# Nanobody designs against glycine cleavage system H protein

The target is the glycine cleavage system H protein from Allokutzneria.

Target sequence: MTQNHVPMELDYTYDHGWIAYESWPVTVGITPVATAFLGCVERVQLPRPGSYVTAGLSCGEFESRQLSRPLYAPVSGEVVEVNTDVLLNPWLVGRDPYQAGWLFKVRLTEWPEHALSPAEYSQLTEAEPEYDRGPVVGLPQ

Starting nanobody (VHH), numbered sequentially along the chain: QLQLVESGGGLVQAGGSMRLSCAASRNSDFKYVGWHRQAPGKQRELVAKIVGGTTSYADSVKGRFTISRDNTKNTVYLQMNSLKVEDTAVYYCAAFALDDDGFYWGQGTQVTVSS

A model of the two together, with the target as the first chain:
């Protein structure tokens, strides 16, 4: 099956981020669609705890053999924790993107009004197979 | 302090129906409301949510359960139809309001489905 499993408990962004609201502070990461495009992630730069991130703006970077791409924040707020396991083992981002590959935790300062439901994200990823070659991370299509 | 109080649980025969309610102690702009459940010996799982007016359901309950809200009563409902023994769990209401500093849980209400 070419369709990705899209966890119903998360919300998503057009730039292939995910948002977990069910704990405070909220947890964010990137989806298997983004990691499939990146290939094997070899280095990750994450925002520092205590810093502020703004939804849609670059707050870090992913590096693979194929390319280097900005990490765009899925939400706005204060970063309170980063996943040090991902910093030490960047491949976790691709291997387990919804669990061990989480990126950072944010105390929200505004609601992410542009977030997509699981159904909307699933439709986005199914409806755009020709865009898999060059998704614009952090920009809506 | 914001409080969420569930009600409507109890014992029901398989194939039956039940409606759960979750009342919030004050009027807040809840951007997220949801129902979770935890069966004995299992992890808590999301059952249904409303985020920004969009509903989402777990595959195991789709077509049988309906989440809704009544903003005039600050109440969220879970209508459960065609109940199965596998639906036996403690059901928890959850809500997120930015103005109330985050995510809140209710105390839970037991639903027991007998064969």
């Amino acid at each position: 099956m070419t369709q990705n499993h899209v966890p119903m408990e998360l919300d998503y962004t057009y730039d292939h981020g995910w948002i977990a609201y069910e704990s405070w502070p909220v947890t964010v990461g990137i989806t298997p669609v983004a990691t499939a495009f990146l290939g094997c992630v070899e280095r990750v730069q994450l925002p520092r705890p205590g810093s502020y991130v703004t939804a849609g703006l670059s707050c870090g970077e992913f590096e693979s053999r194929q390319l280097s791409r900005p990490l765009y924040a899925p939400v706005s707020g204060e970063v309170v924790e980063v996943n040090t396991d991902v910093l030490l083992n960047p491949w976790l981002v691709g291997r387990d993107p919804y669990q061990a590959g989480w990126l950072f935790k944010v105390r929200l300062t505004e609601w992410p009004e542009h977030a997509l439901s699981p159904a909307e994200y699933s439709q986005l990823t199914e409806a755009e197979p020709e865009y898999d070659r060059g998704p614009v991370v952090g920009l809506p299509q | 302090q914001l409080q969420l109080v569930e009600s409507g649980g109890g014992l029901v025969q398989a194939g039956g129906s039940m409606r759960l309610s979750c009342a919030a102690s004050r009027n807040s702009d809840f951007k997220y409301v949801g129902w979770h459940r935890q069966a004995p010996g299992k992890q808590r799982e999301l059952v249904a949510k409303i985020v920004g007016g969009t509903t989402s359901y777990a595959d195991s309950v789709k077509g049988r359960f309906t989440i809704s809200r009544d903003n005039t009563k600050n109440t969220v409902y879970l209508q459960m139809n065609s109940l199965k023994v596998e639906d036996t769990a403690v059901y928890y209401c959850a809500a997120f309001a930015l103005d109330d500093d985050g995510f809140y849980w209710g105390q839970g209400t037991q639903v027991t489905v007998s064969s």

All structures and outcomes here are computed predictions, and none has been measured.

## 1. G102→D

The G102→D replacement in the binder's CDR3 is predicted to reduce affinity sharply relative to the starting sequence, which remains the working design. The glycine only grazes target W24, and with aspartate the binder cannot be placed reliably. So light a contact explains little, though the loop may need glycine's small size or flexibility.

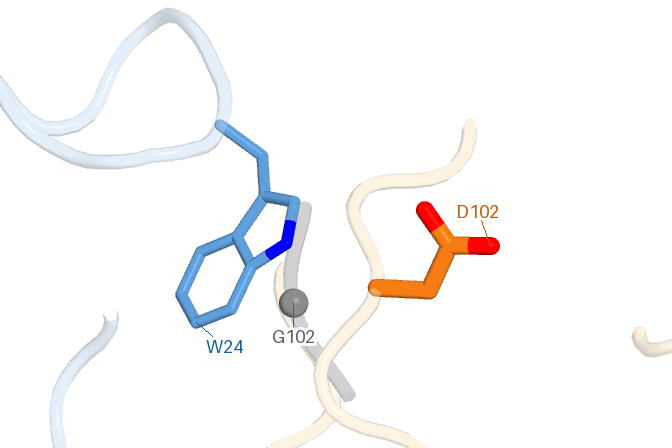
Binder G102→D beside target W24, with the old residue gray, the new one orange and the target blue. Each close-up shows one of several predicted models, with close polar atoms joined by dashes; some don't hold up in repeat predictions, and the text doesn't count them.

## 2. S56→G

Predicted affinity after S56→G, in CDR2, is reduced, so serine stays. It brushes target M8 and P118, whereas the glycine variant has no dependable binding mode. These faint contacts do not account for the loss; added backbone flexibility is one possible cause.

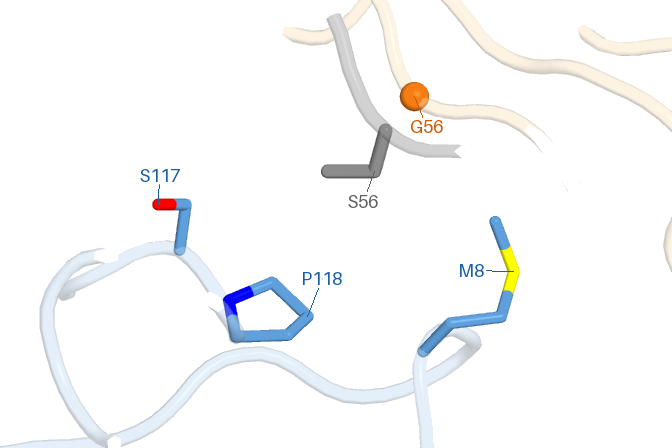
Binder S56→G with target M8, S117 and P118.

## 3. F96→D

If the binder undergoes F96→D in CDR3, the complex is expected to form far less readily. The phenylalanine lies against target W24, L108 and W111, and no convincing complex emerges with aspartate. A short, charged side chain probably cannot cover this hydrophobic patch and is costly to bury there. The binder keeps F96.

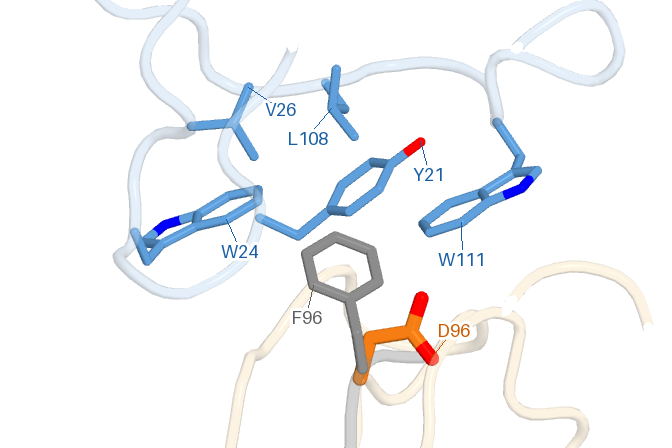
Binder F96→D, overlaid on the earlier pose, with target Y21, W24, V26, L108 and W111.

## 4. V51→Y/F103→W

Computed affinity following V51→Y/F103→W turns out much lower, and the pair is dropped. In the working design, V51 of CDR2 skims target D11, Y21 and W111, while F103 of CDR3 rests on target Y21 and E22. The variant's placement is uncertain. Either larger side chain could crowd the interface, but their effects cannot be separated.

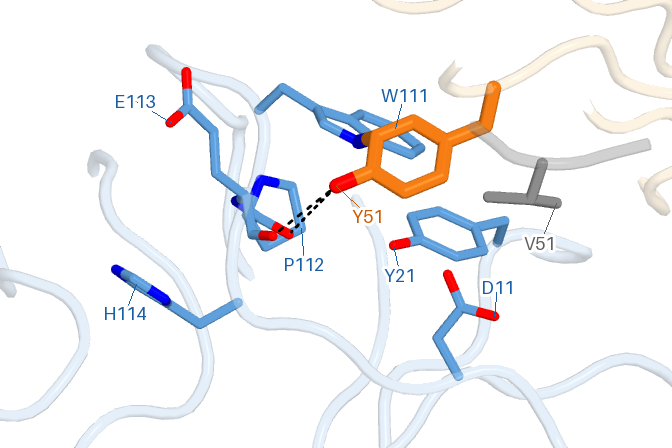
Binder V51→Y with target D11, Y21 and W111 through H114.

## 5. S56→W/F96→V

S56→W/F96→V is flagged for a large predicted affinity loss, and neither replacement is kept. Binder S56 lies at the fringe of target M8 and P118, and binder F96 covers target W24, L108 and W111; the variant has no reliable pose. Losing the ring at 96 would fit design 3, although the bulky tryptophan in CDR2 may also contribute.

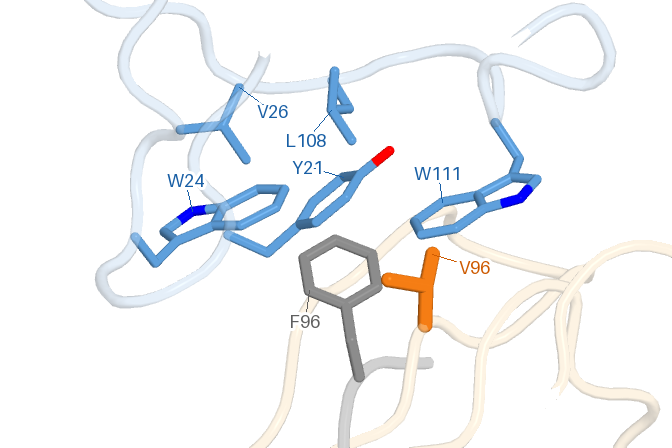
Binder F96→V with target Y21, W24, V26, L108 and W111.

## 6. D101→V

Relative to the working design, D101→V in CDR3 reduces modelled binding and is set aside. The aspartate makes only glancing contact with target W24, and the valine variant cannot be positioned with confidence. The contacts give no clear reason, but this loop site may prefer a polar side chain.

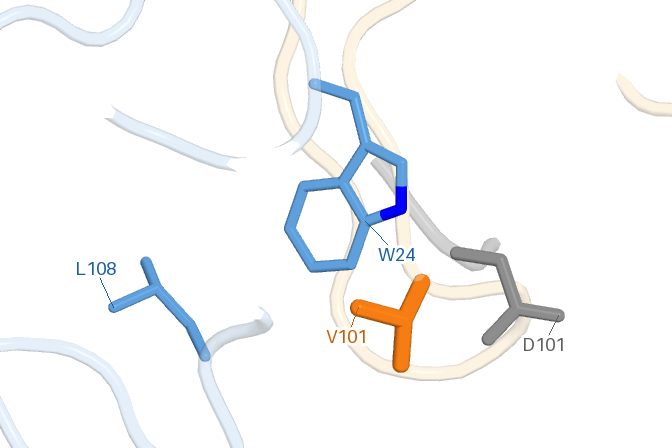
Binder D101→V with target W24 and L108.

## 7. K49→Y/F103→R

K49→Y/F103→R is predicted to be a strongly affinity-reducing change and is not adopted. Binder K49, in CDR2, forms a salt bridge with target D11, hydrogen-bonds to the backbone of target M8 and L10, and leans on target P118. Binder F103 sits against target Y21 and E22. The variant gives no trustworthy complex, which could reflect the lost charge at 49, the lost ring at 103, or both.

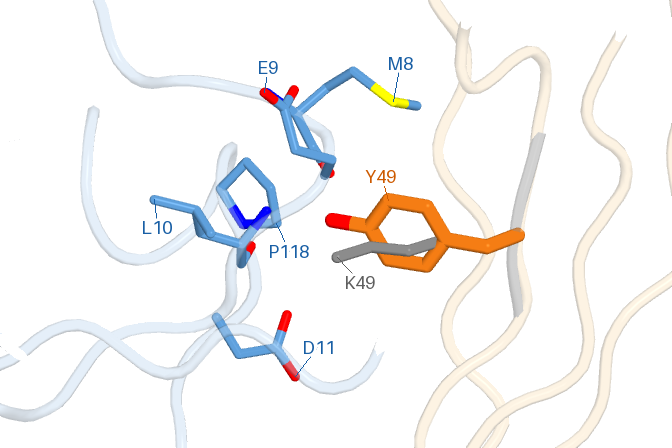
Binder K49→Y, overlaid on the earlier pose, with target M8 through D11 and P118.

## 8. K49→I

Expected affinity after K49→I is greatly reduced, so lysine stays. Isoleucine offers hydrocarbon for packing, but its side chain can neither pair with target D11 nor donate hydrogen bonds to the target backbone at M8 and L10. The binding mode becomes uncertain, suggesting that lysine's charged tip matters.

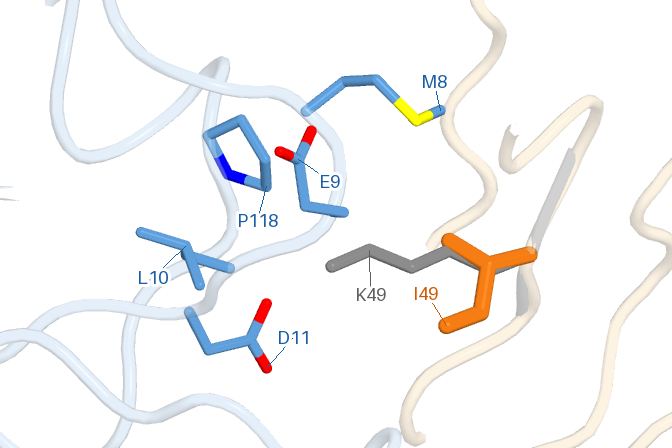
Binder K49→I, overlaid on the earlier pose, with target M8 through D11 and P118.

## 9. G102→A

With G102→A, the complex is predicted to form less readily, and glycine is retained. Its light touch on target W24 gives way to no lasting contact from alanine. Elsewhere in CDR3, F96 loses its packing against target L108, and binder L98 comes away from target L108 and E110. Even a methyl group appears to disturb the loop, which would also fit the aspartate result in design 1.

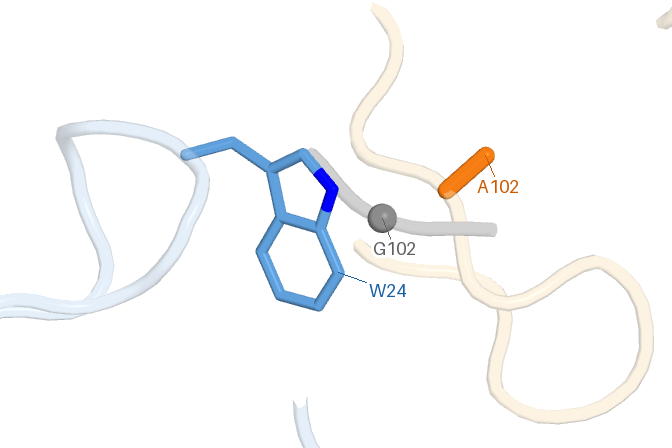
Binder G102→A beside target W24.

## 10. K49→F

Modelled affinity following K49→F turns out far lower, leaving the working design unchanged. Phenylalanine cannot reproduce the salt bridge to target D11 or the hydrogen bonds to target M8 and L10, and no credible pose is found. As with isoleucine, hydrophobic bulk seems a poor substitute at this polar site.

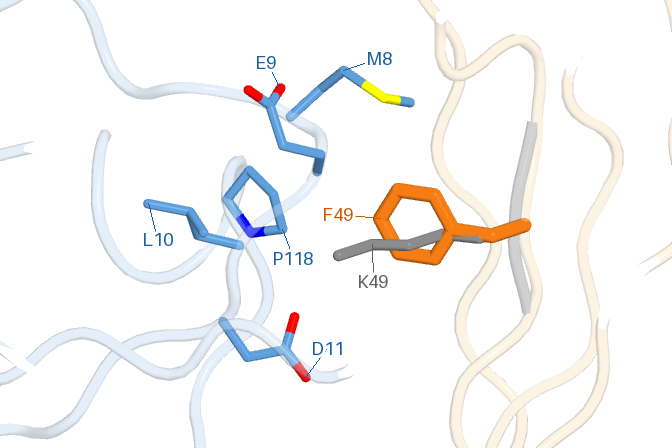
Binder K49→F, overlaid on the earlier pose, with target M8 through D11 and P118.

## 11. D101→I

The prediction flags D101→I as an affinity loss, and it is not carried forward. Aspartate's marginal contact with target W24 again explains little, and the variant's position on the target is unresolved. Isoleucine and valine are both hydrophobic and branched near the backbone, and either property may suit this part of CDR3 poorly.

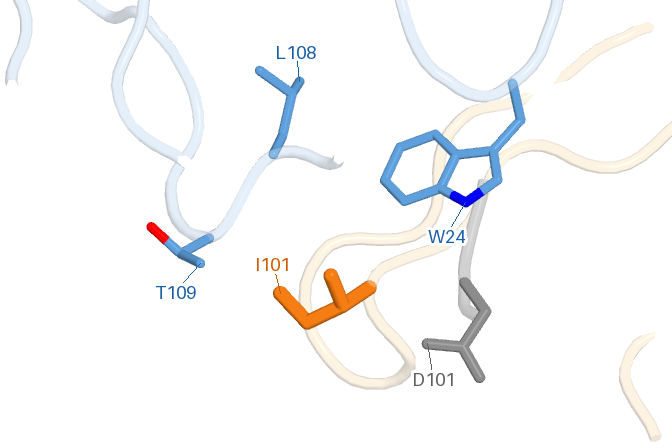
Binder D101→I with target W24, L108 and T109.

## 12. G52→N

Compared with the working design, G52→N in CDR2 improves predicted binding. Glycine has no persistent contact with the target, whereas asparagine hydrogen-bonds to target E113. An amide is a good donor to a carboxylate, so the added bond plausibly explains the gain. G52→N enters the working design.

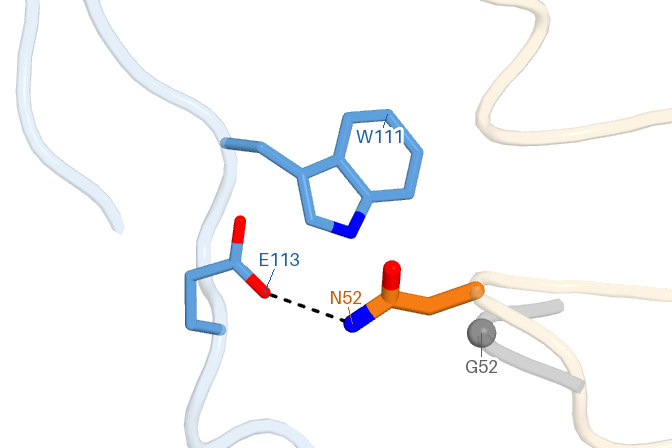
Binder G52→N with target W111 and E113.

## 13. K49→N

On the new working design, K49→N is computed to be a strongly affinity-reducing change, and lysine is kept. The variant has no well-defined pose. Asparagine can donate hydrogen bonds, but it is short and neutral, so it probably cannot engage target D11 and the M8 and L10 backbone as lysine does. Polarity alone seems insufficient.

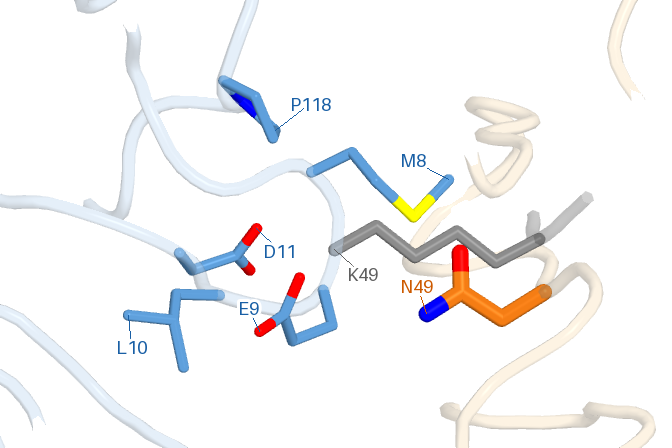
Binder K49→N with target M8 through D11 and P118.

## 14. Y32→D

Predicted affinity after Y32→D, in CDR1, falls steeply, so tyrosine stays. It packs against target Y21 and E22 and hydrogen-bonds to the latter, while the aspartate variant cannot be placed reliably. The replacement removes the ring and would put a negative charge near target E22, both likely penalties.

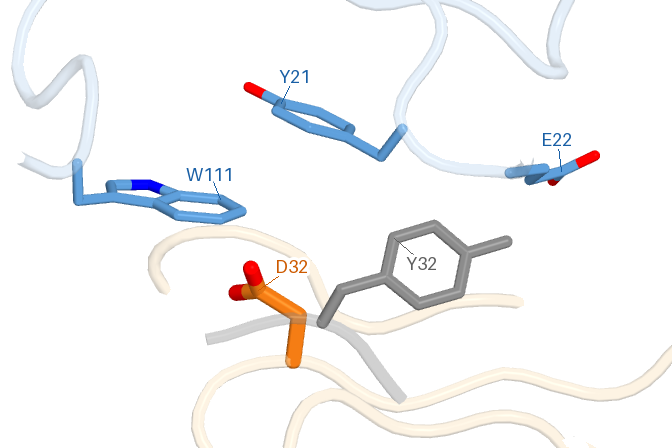
Binder Y32→D, overlaid on the earlier pose, with target Y21, E22 and W111.

## 15. D101→N

If the binder undergoes D101→N, the complex is expected to form more readily. In the current working design, D101 packs against target W24 and forms a salt bridge with target R107. Asparagine gives up that bridge but lies against target W24, R107 and L108 and hydrogen-bonds to the L108 backbone. Binder N52 also gains packing with target W111.

The amide can donate a hydrogen bond, unlike the side chains of aspartate, valine and isoleucine. That may explain its advantage, although the last two were tried before G52→N. D101→N joins the working design.

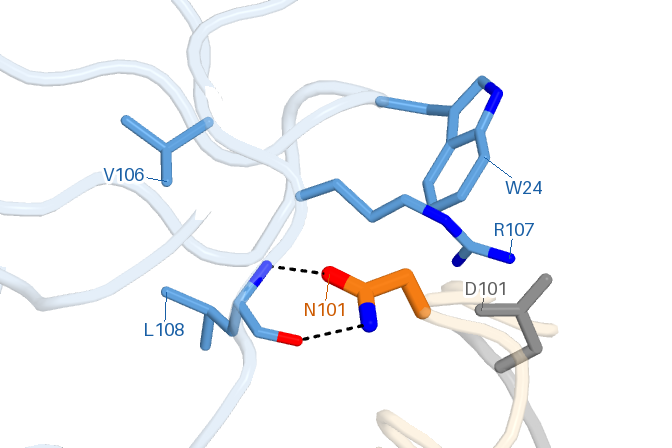
Binder D101→N with target W24, V106, R107 and L108.

## 16. A97→V/L98→F

Computed affinity following A97→V/L98→F, both in CDR3, turns out higher. Binder position 97 has no stable target contact before or after. At 98, leucine meets target L108 and E110, and phenylalanine extends this to T109 and W111. Binder N52 trades its hydrogen bond to target E113 for one to target W111, while binder V51 loses its packing on that tryptophan.

The ring's broader coverage is a plausible cause, but valine could help shape the loop, and neither replacement is tested alone. Both are carried forward.

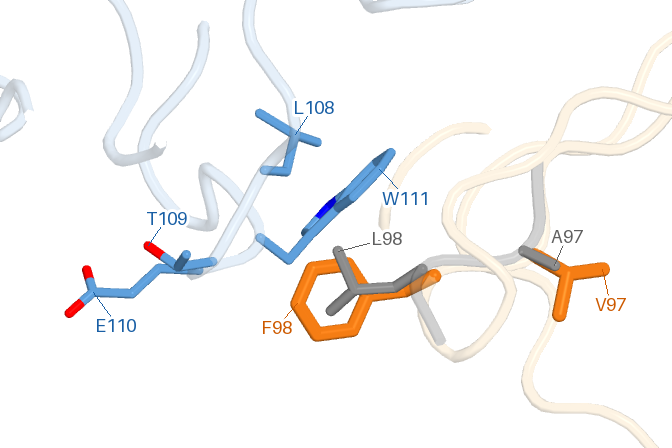
Binder A97→V/L98→F with target L108, T109, E110 and W111.

## 17. Y32→L/F103→H

Y32→L/F103→H is flagged for a large loss of predicted affinity and is discarded. Both original binder rings press against target Y21 and E22, and the tyrosine also hydrogen-bonds to that glutamate. No convincing complex remains in the variant. Leucine and the smaller, more polar histidine ring may cover this surface poorly, but the loss cannot be assigned to either one.

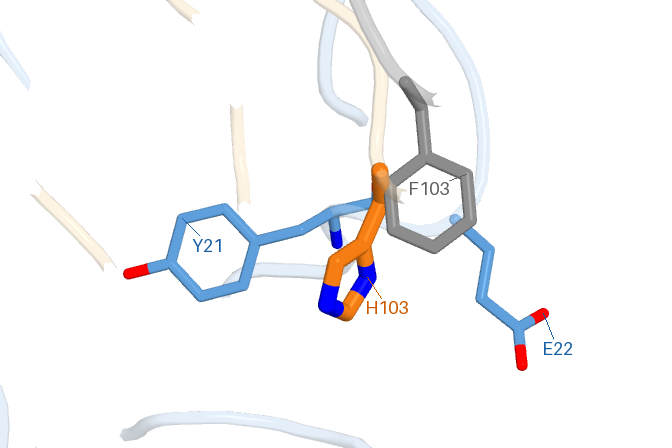
Binder F103→H with target Y21 and E22.

## 18. Y32→W/N52→D

Relative to the working design, Y32→W/N52→D does essentially nothing to modelled binding, and it is not adopted. Tryptophan preserves the packing on target Y21 and E22 without tyrosine's hydrogen bond. Aspartate only grazes target W111, where asparagine both packs and hydrogen-bonds. Binder K31 also loses its salt bridge to target E113, and binder V51 its packing on target Y21.

These losses do not explain the even outcome. A large ring at 32 may matter more than its hydrogen bond, or the replacements may offset each other.

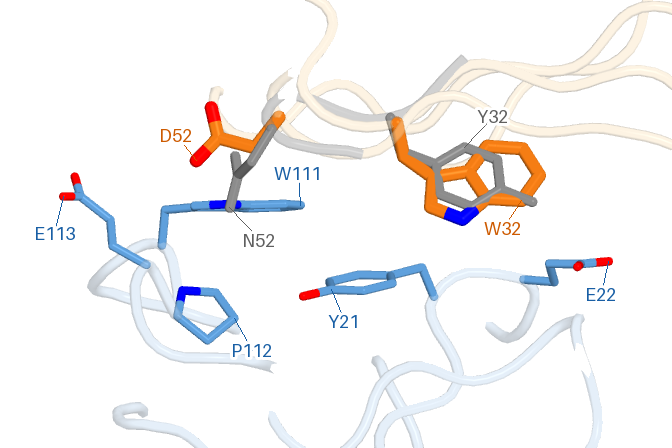
Binder Y32→W/N52→D with target Y21, E22, W111, P112 and E113.

## Final design

The best design overall is design 16, carrying G52→N/A97→V/L98→F/D101→N. It is predicted to bind far better than the starting nanobody, and its interface is modelled with confidence.

Final sequence: QLQLVESGGGLVQAGGSMRLSCAASRNSDFKYVGWHRQAPGKQRELVAKIVNGTTSYADSVKGRFTISRDNTKNTVYLQMNSLKVEDTAVYYCAAFVFDDNGFYWGQGTQVTVSS

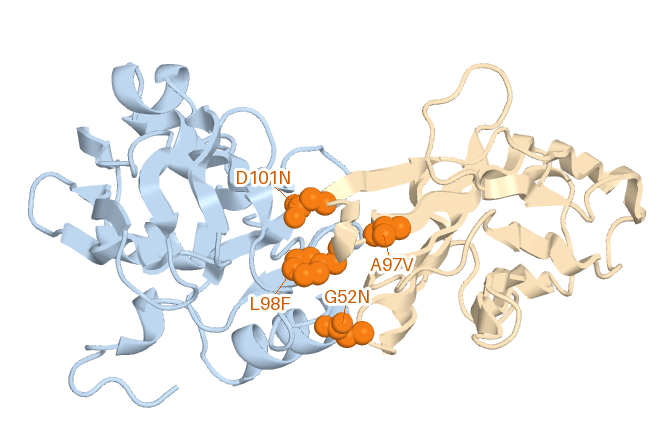
The whole final complex, with the target pale blue, the binder pale orange and the side chains that differ from the start as orange spheres.

## What this target wants from a binder

The predictions favor a long, positively charged side chain at binder position 49, where lysine links target D11 with the backbone of target M8 and L10. They also favor aromatic rings on two surfaces. In the final complex, binder F96 covers target V26, L108 and W111, alongside binder F98 (introduced together with V97) on target L108 through W111. Binder Y32 and F103 share target Y21 and E22, and tryptophan is tolerated at 32, at least when paired with N52→D.

Around these anchors, the predictions favor neutral amides: binder N52 hydrogen-bonds to target W111, and binder N101 to the backbone of target L108. Binder K31 pairs with target E113, while framework residues H36 and L46 contact target E22 and target M8 and E9, respectively. Those three binder positions are never varied, so their requirements are unknown.

The predictions argue against neutral replacements at binder position 49, aspartate in place of the rings at 32 or 96, and branched hydrophobic residues at 101. They also favor keeping binder S56 and G102, where replacements lower predicted affinity even though the original residues hardly reach the target.